A phenylalanine sits on a loop of our target, flanked by prolines nearby and followed by helices rich in charged side chains. The target is RNA polymerase subunit sigma-70 from Eubacteriales, or possibly one domain of it.

Target sequence: MTKSELEQLLDLRKEIQELDAKVEKMQEQRVGKVTDRVQASMPDFPYVRTTKTITGVDNKGSRKRRRELTESELLLLKRRQQAVDAEFKISQYIKSINDSRIRRIISLRYEEGLSWDKVAAAMNCDRTYPEKLLTKYLKEHPEKKKRKKMKVSHNSHFK

Starting minibinder, 83 residues long: MTKEEFEEILEEYREDAREANPEYSDEEDEILKKAAKKAFKKGDRYILNRVFTLLILASKQNPAARELFEEYLKEIKKIVKSQ

Every structure and outcome here is computed, and none is measured in the lab. At the start, the binder's third helix lies against that phenylalanine, target F45, and against the target helix carrying L77, Q81 and D85. Each candidate adds mutations to the current lead, the best binder so far.

Suppose Y13->F removes the hydroxyl from a helix 1 tyrosine resting on target V48. What happens to binding? Probably little, by prediction, so the lead stays. The pose shifts and F13 meets target T51 and K52, suggesting that the hydroxyl is dispensable here.

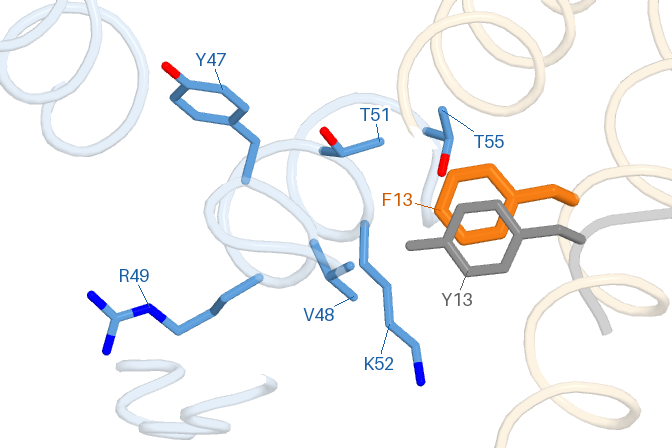
Y13->F near target V48, T51 and K52, with the old side chain gray, the new one orange and target residues blue. Here and below, any dashes link polar atoms that lie close in one sampled model; the discussion ignores those that don't recur across predictions.

Binder R50, on helix 3, touches target Q81 and forms a salt bridge with target D85. How should R50->V rank against the current lead? Far below it in predicted binding, with no reliable pose. A greasy, branched side chain may be a poor match for these polar neighbors.

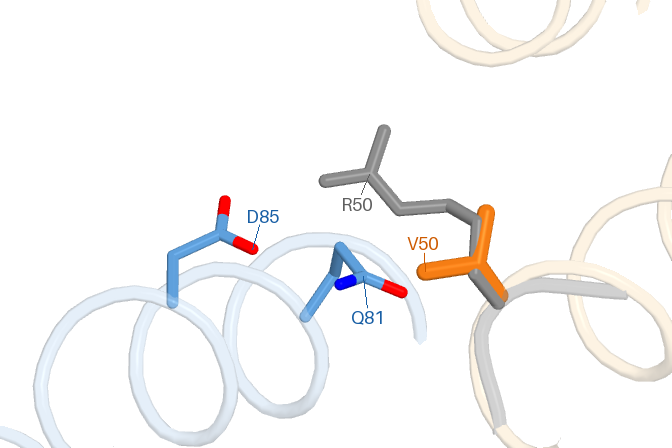
R50->V laid onto the earlier pose, beside target Q81 and D85.

Binder D16 has no steady partner, and A65 only grazes target L74. What does D16->L + A65->L do to the interaction? It is predicted to loosen it greatly. The placement becomes uncertain, and the earlier contacts do not reveal which leucine is responsible.

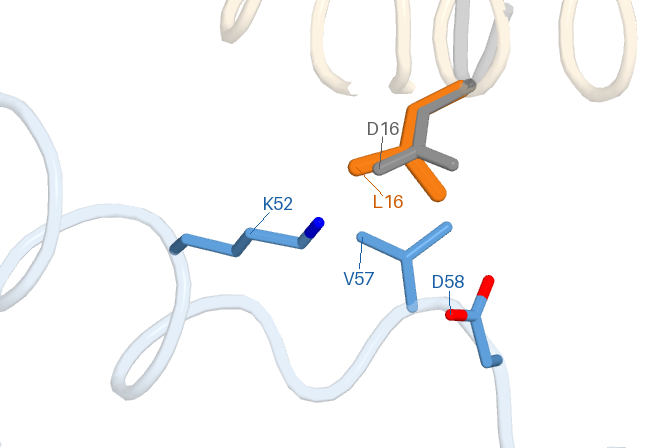
D16->L laid onto the earlier pose, with target K52, V57 and D58.

Suppose I9->T + L48->F + F52->V changes the residues lying against target M42, F45 and V48, respectively. What happens? Binding is expected to weaken, and no trustworthy pose emerges. Reshaping this much hydrophobic surface may spoil the fit, though no single mutation can be blamed.

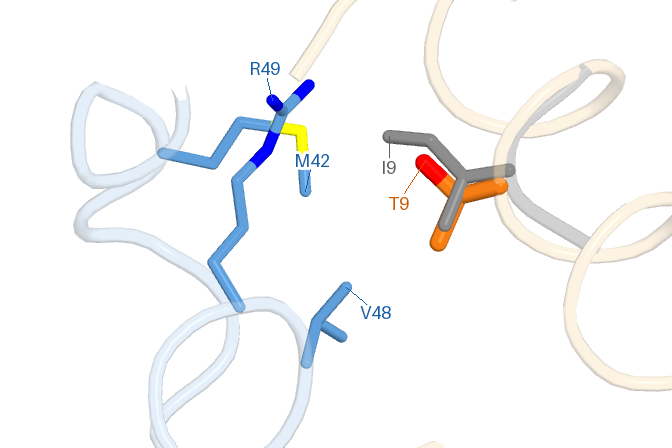
I9->T laid onto the earlier pose, with target M42, V48 and R49.

Where does R50->S rank, with serine replacing the arginine that meets target Q81 and D85? Above the current lead in predicted binding, so it takes over. The pose shifts and S50 hydrogen-bonds to target Q81. Serine and valine both give up the salt bridge, so their difference probably comes from serine being smaller and polar.

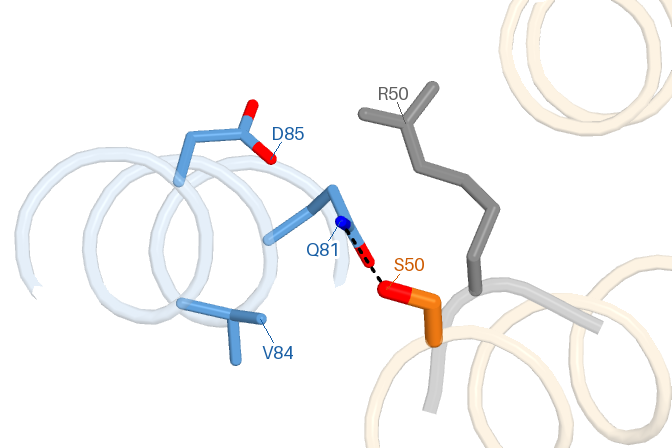
R50->S with target Q81, V84 and D85.

Binder E12 now pairs with target R37, and binder N49 touches target V84. Binder Y46 rests on target V84 and F88 while hydrogen-bonding to D85. What does E12->M + Y46->H + N49->Y do? It tightens the modelled interaction, and all three mutations carry forward.

In a shifted pose, M12 only brushes target R37, H46 keeps the old tyrosine's partners, and Y49 spans target F45, P46, R80 and V84. A ring bridging the target's loop and helix is a plausible source of the gain, but this candidate does not isolate it.

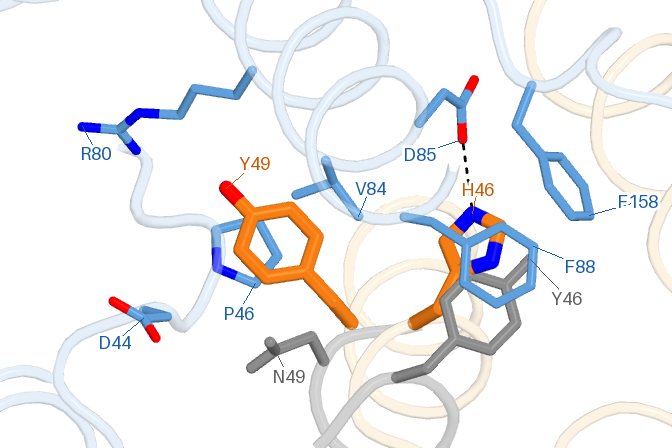
N49->Y + Y46->H with target P46, R80, V84, D85 and F88.

Binder N62 lightly touches target T70 and L74, binder A64 skims that same leucine, and binder E75 has no steady contact. What happens with N62->I + A64->L + E75->W? Predicted binding falls steeply, leaving no dependable pose. Such faint contacts do not explain so large a loss.

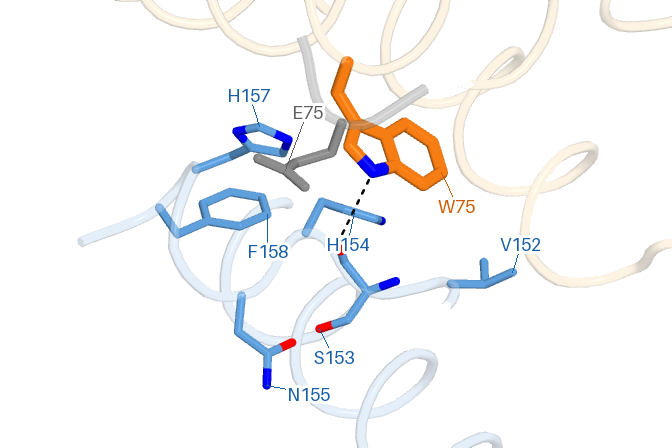
E75->W with target H154, N155, H157 and F158.

How should M12->E + K60->S rank, given that M12 hardly reaches target R37 and K60 forms a salt bridge with target E73? The prediction puts it above the current lead, which it replaces.

The restored E12 now touches target N59 and pairs with target R63 and R66, while S60, in a loop, settles on target L69. Binder Y13 gains target R66, and binder D16 gains target R63 and R67. Matching the acidic helix 1 to these arginines probably helps. Because E12 had a different partner earlier, its role seems to depend on the surrounding mutations.

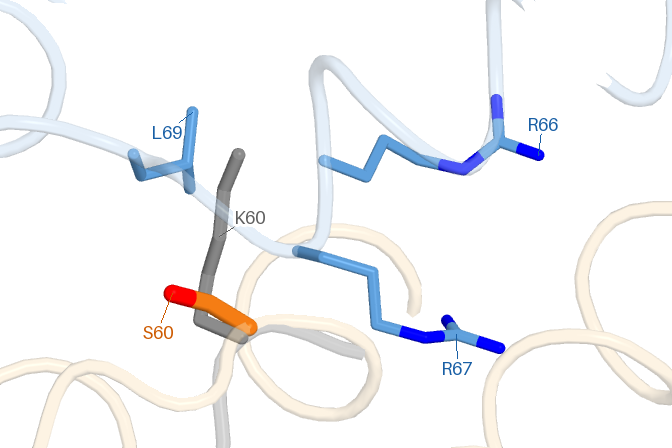
K60->S with target R66, R67 and L69, the old binder laid onto the new pose.

Binder E19 forms salt bridges with target R63 and R67, and binder F52 covers target F45 and P46. What does E19->Q + F52->V do? It sharply loosens the predicted interaction. The pose shifts, Q19 merely grazes target R65, and V52 keeps only target F45. Lost charge and a lost ring could each contribute.

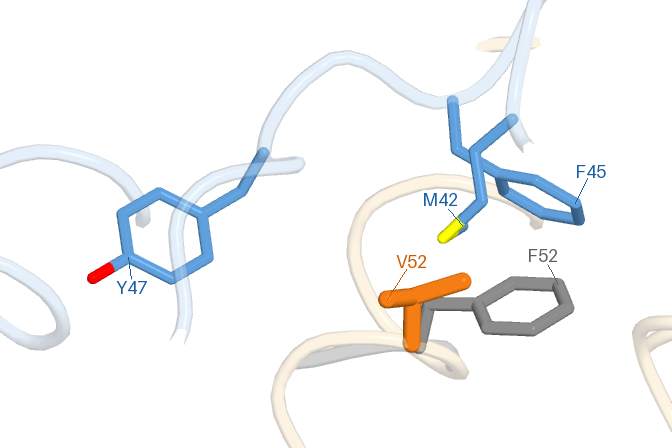
F52->V with target M42, F45 and Y47, the old binder laid onto the new pose.

Suppose Q61->R replaces a loop residue that leans on target R67 and shares a backbone hydrogen bond with it. What happens? Little change is predicted, and the lead stands. R61 keeps both contacts despite the nearby like charge, perhaps because a bond between backbones depends little on the side chain.

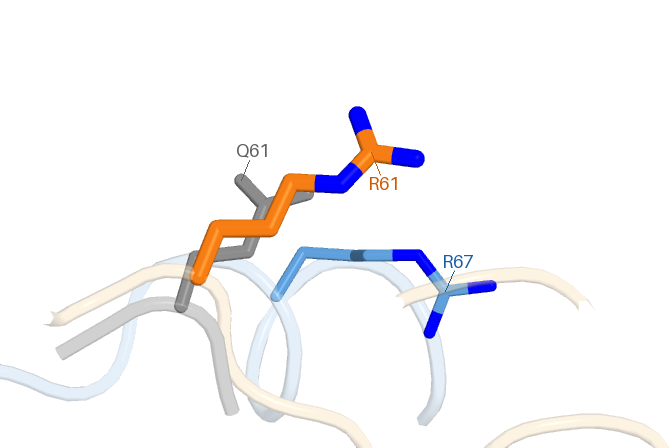
Q61->R beside target R67.

Binder S60 rests on target L69, while binder N62 hydrogen-bonds to that leucine's backbone and touches target L74. Where does S60->V + N62->F rank? Below the current lead in computed binding. V60 touches target R67 and L69, and F62 keeps target L74. The missing hydrogen bond, which a phenyl ring cannot supply, may matter, as may the contacts lost with target R63 and R66.

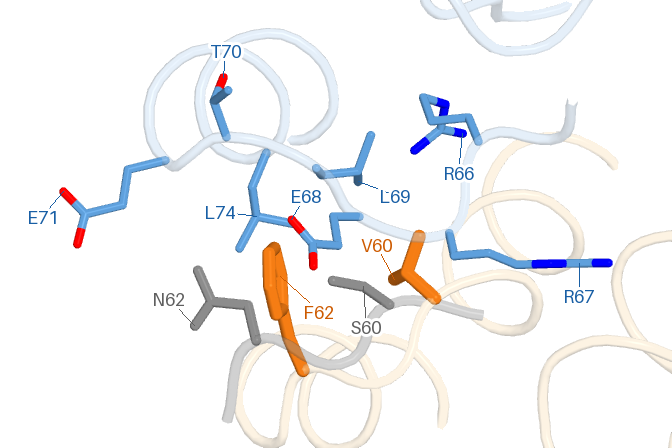
S60->V + N62->F with target R67, L69 and L74.

What does H46->F + Q61->E do, where H46 engages target V84, F88 and D85, and Q61 holds target R67? It greatly loosens the modelled interaction. E61 keeps its contacts, but F46 retains only target V84, and helix 1 loses salt bridges as the pose shifts. Tyrosine and histidine could both hydrogen-bond to target D85, so phenylalanine's inability is a reasonable, unproven suspect.

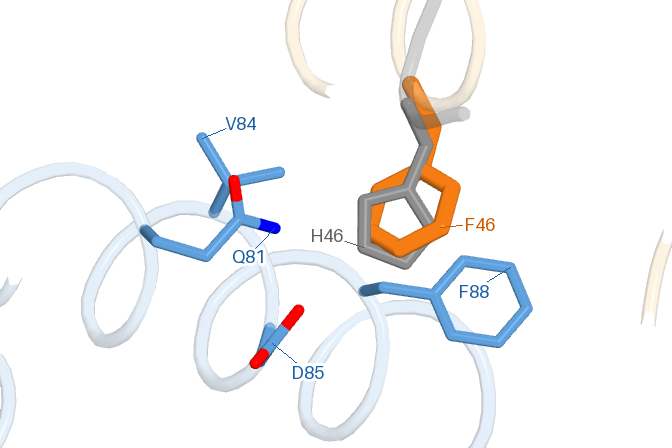
H46->F with target V84, D85 and F88.

Binder A20 sits against target R67, E71 just reaches target N155, and Y72 lies on target Q81. What follows from A20->I + E71->R + Y72->A? Binding is expected to be much weaker, and the pose is unresolved. Crowding at position 20 or a gap at 72 might be responsible.

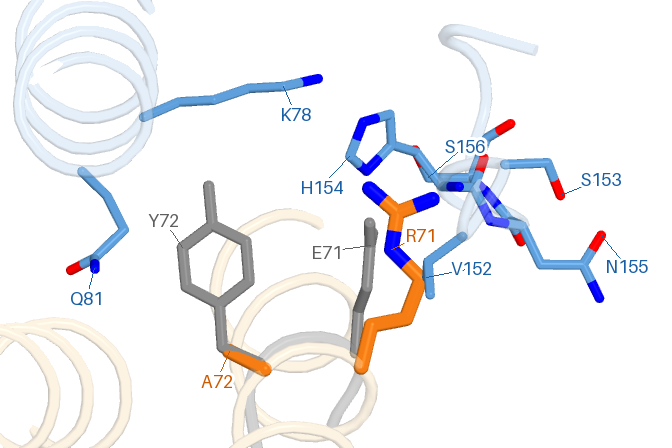
E71->R + Y72->A laid onto the earlier pose, with target K78, Q81 and N155.

How should Y49->L rank, when the tyrosine currently spans target D44, F45, P46, Q81 and V84? Below the current lead in predicted binding. L49 reaches only target F45 and V84, and the shifted binder loses helix 1 contacts with target R63 and R66. This single mutation suggests that the broad ring helps position the whole binder.

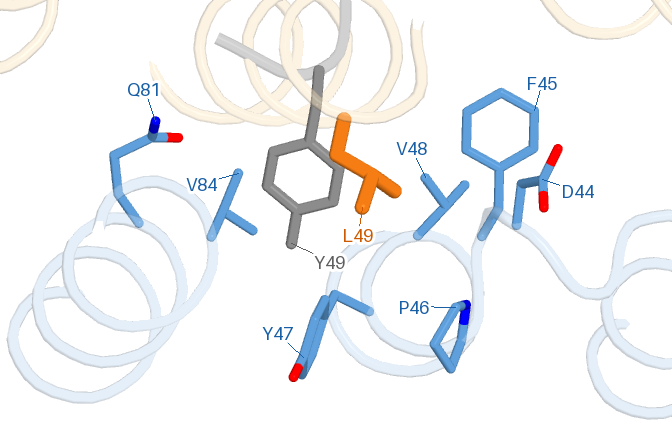
Y49->L with target D44, F45, P46, Q81 and V84.

What does Y49->L + Y72->N do, removing both that bridging ring and the helix 4 ring on target Q81? It loosens the predicted interaction severely. The binder adopts a different pose, with L49 on target L69 and N72 lacking a steady partner. The loss exceeds that of Y49->L alone, so Y72 probably helps hold the binder in place.

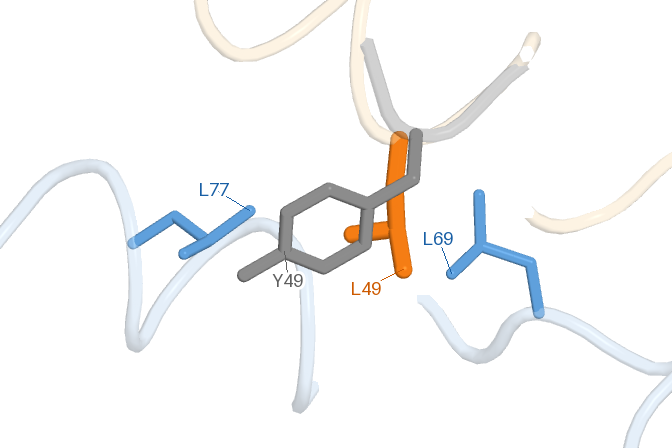
Y49->L with target L69 and L77, the old binder laid onto the new pose.

Binder Y13 touches target V48 and R66, E15 pairs with target R63, and binder K78 has no stable contact. What happens with Y13->I + E15->W + K78->F? Binding is predicted to weaken. None of the new residues holds the target steadily, and as the pose shifts, binder D16 loses its bridges to target R63 and R67. A poorer grip on the arginines is the likely cause.

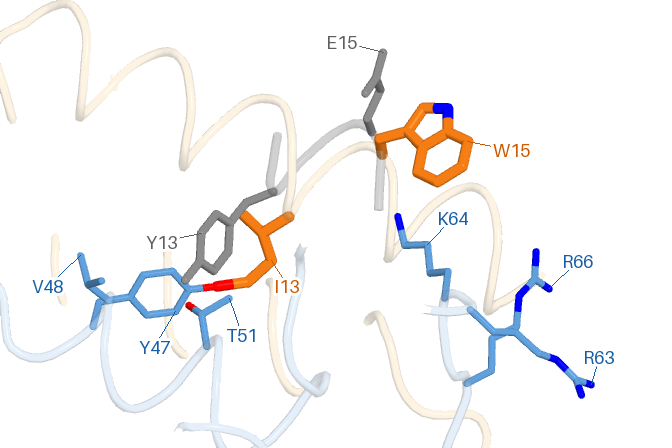
Y13->I + E15->W with target V48, R63 and R66.

Where does A20->Q + A64->W rank, enlarging one alanine against target R67 and another at the edge of target L74? Far below the current lead in modelled binding. W64 lies on target L74 and L75, but Q20 has no steady partner and helix 1 sheds contacts with target R63 and R66. The added bulk may push the binder out of position.

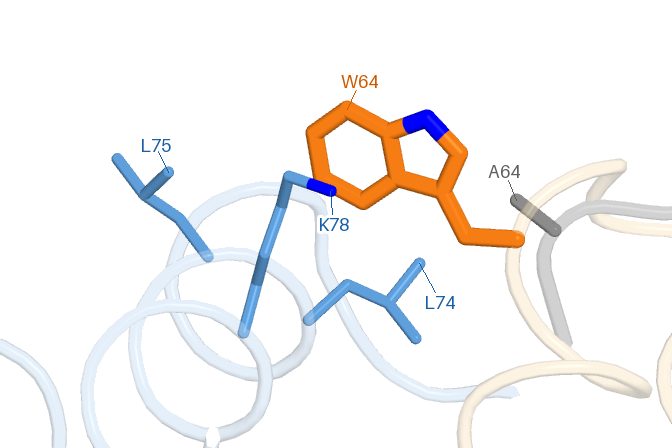
A64->W with target L74, L75 and K78, the old binder laid onto the new pose.

The best design overall is the lead produced by M12->E + K60->S, whose predicted binding is far better than the start's. With position 12 back at glutamate, its net mutations are Y46->H + N49->Y + R50->S + K60->S.

Final sequence: MTKEEFEEILEEYREDAREANPEYSDEEDEILKKAAKKAFKKGDRHILYSVFTLLILASSQNPAARELFEEYLKEIKKIVKSQ

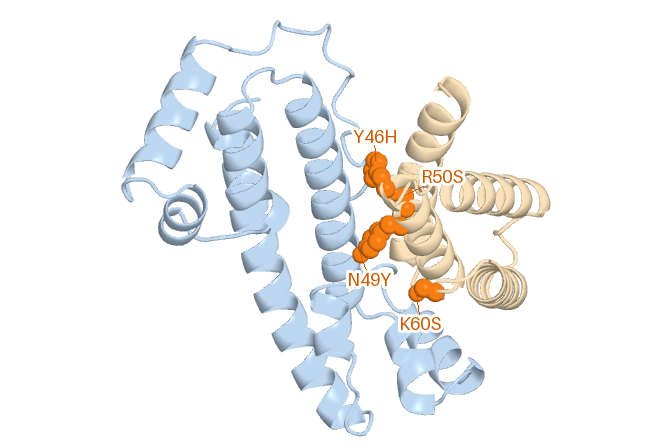
The final complex, with the target pale blue, the binder pale orange and side chains that differ from the start as orange spheres.

For this target, the predictions favor an aromatic center on the binder: Y49 bridging the target's F45 loop and V84 helix, supported by L48, F52 and Y72. Binder position 50 does best with a small polar serine facing target Q81, and position 46 appears to suit a ring that can hydrogen-bond to target D85.

They also favor an acidic face on binder helix 1, with E12, E15, D16 and E19 opposite target R63, R66 and R67. In the binder's loop, small polar residues at 60 and 62 fit beside target L69, while position 61 binds partly through its backbone and tolerates arginine.

The clearest things to avoid in the binder are valine at 50 and leucine at 49. Combined mutations also argue, less specifically, against removing helix 1's acids, shrinking the rings at 52 and 72, or enlarging the alanines at 20, 64 and 65.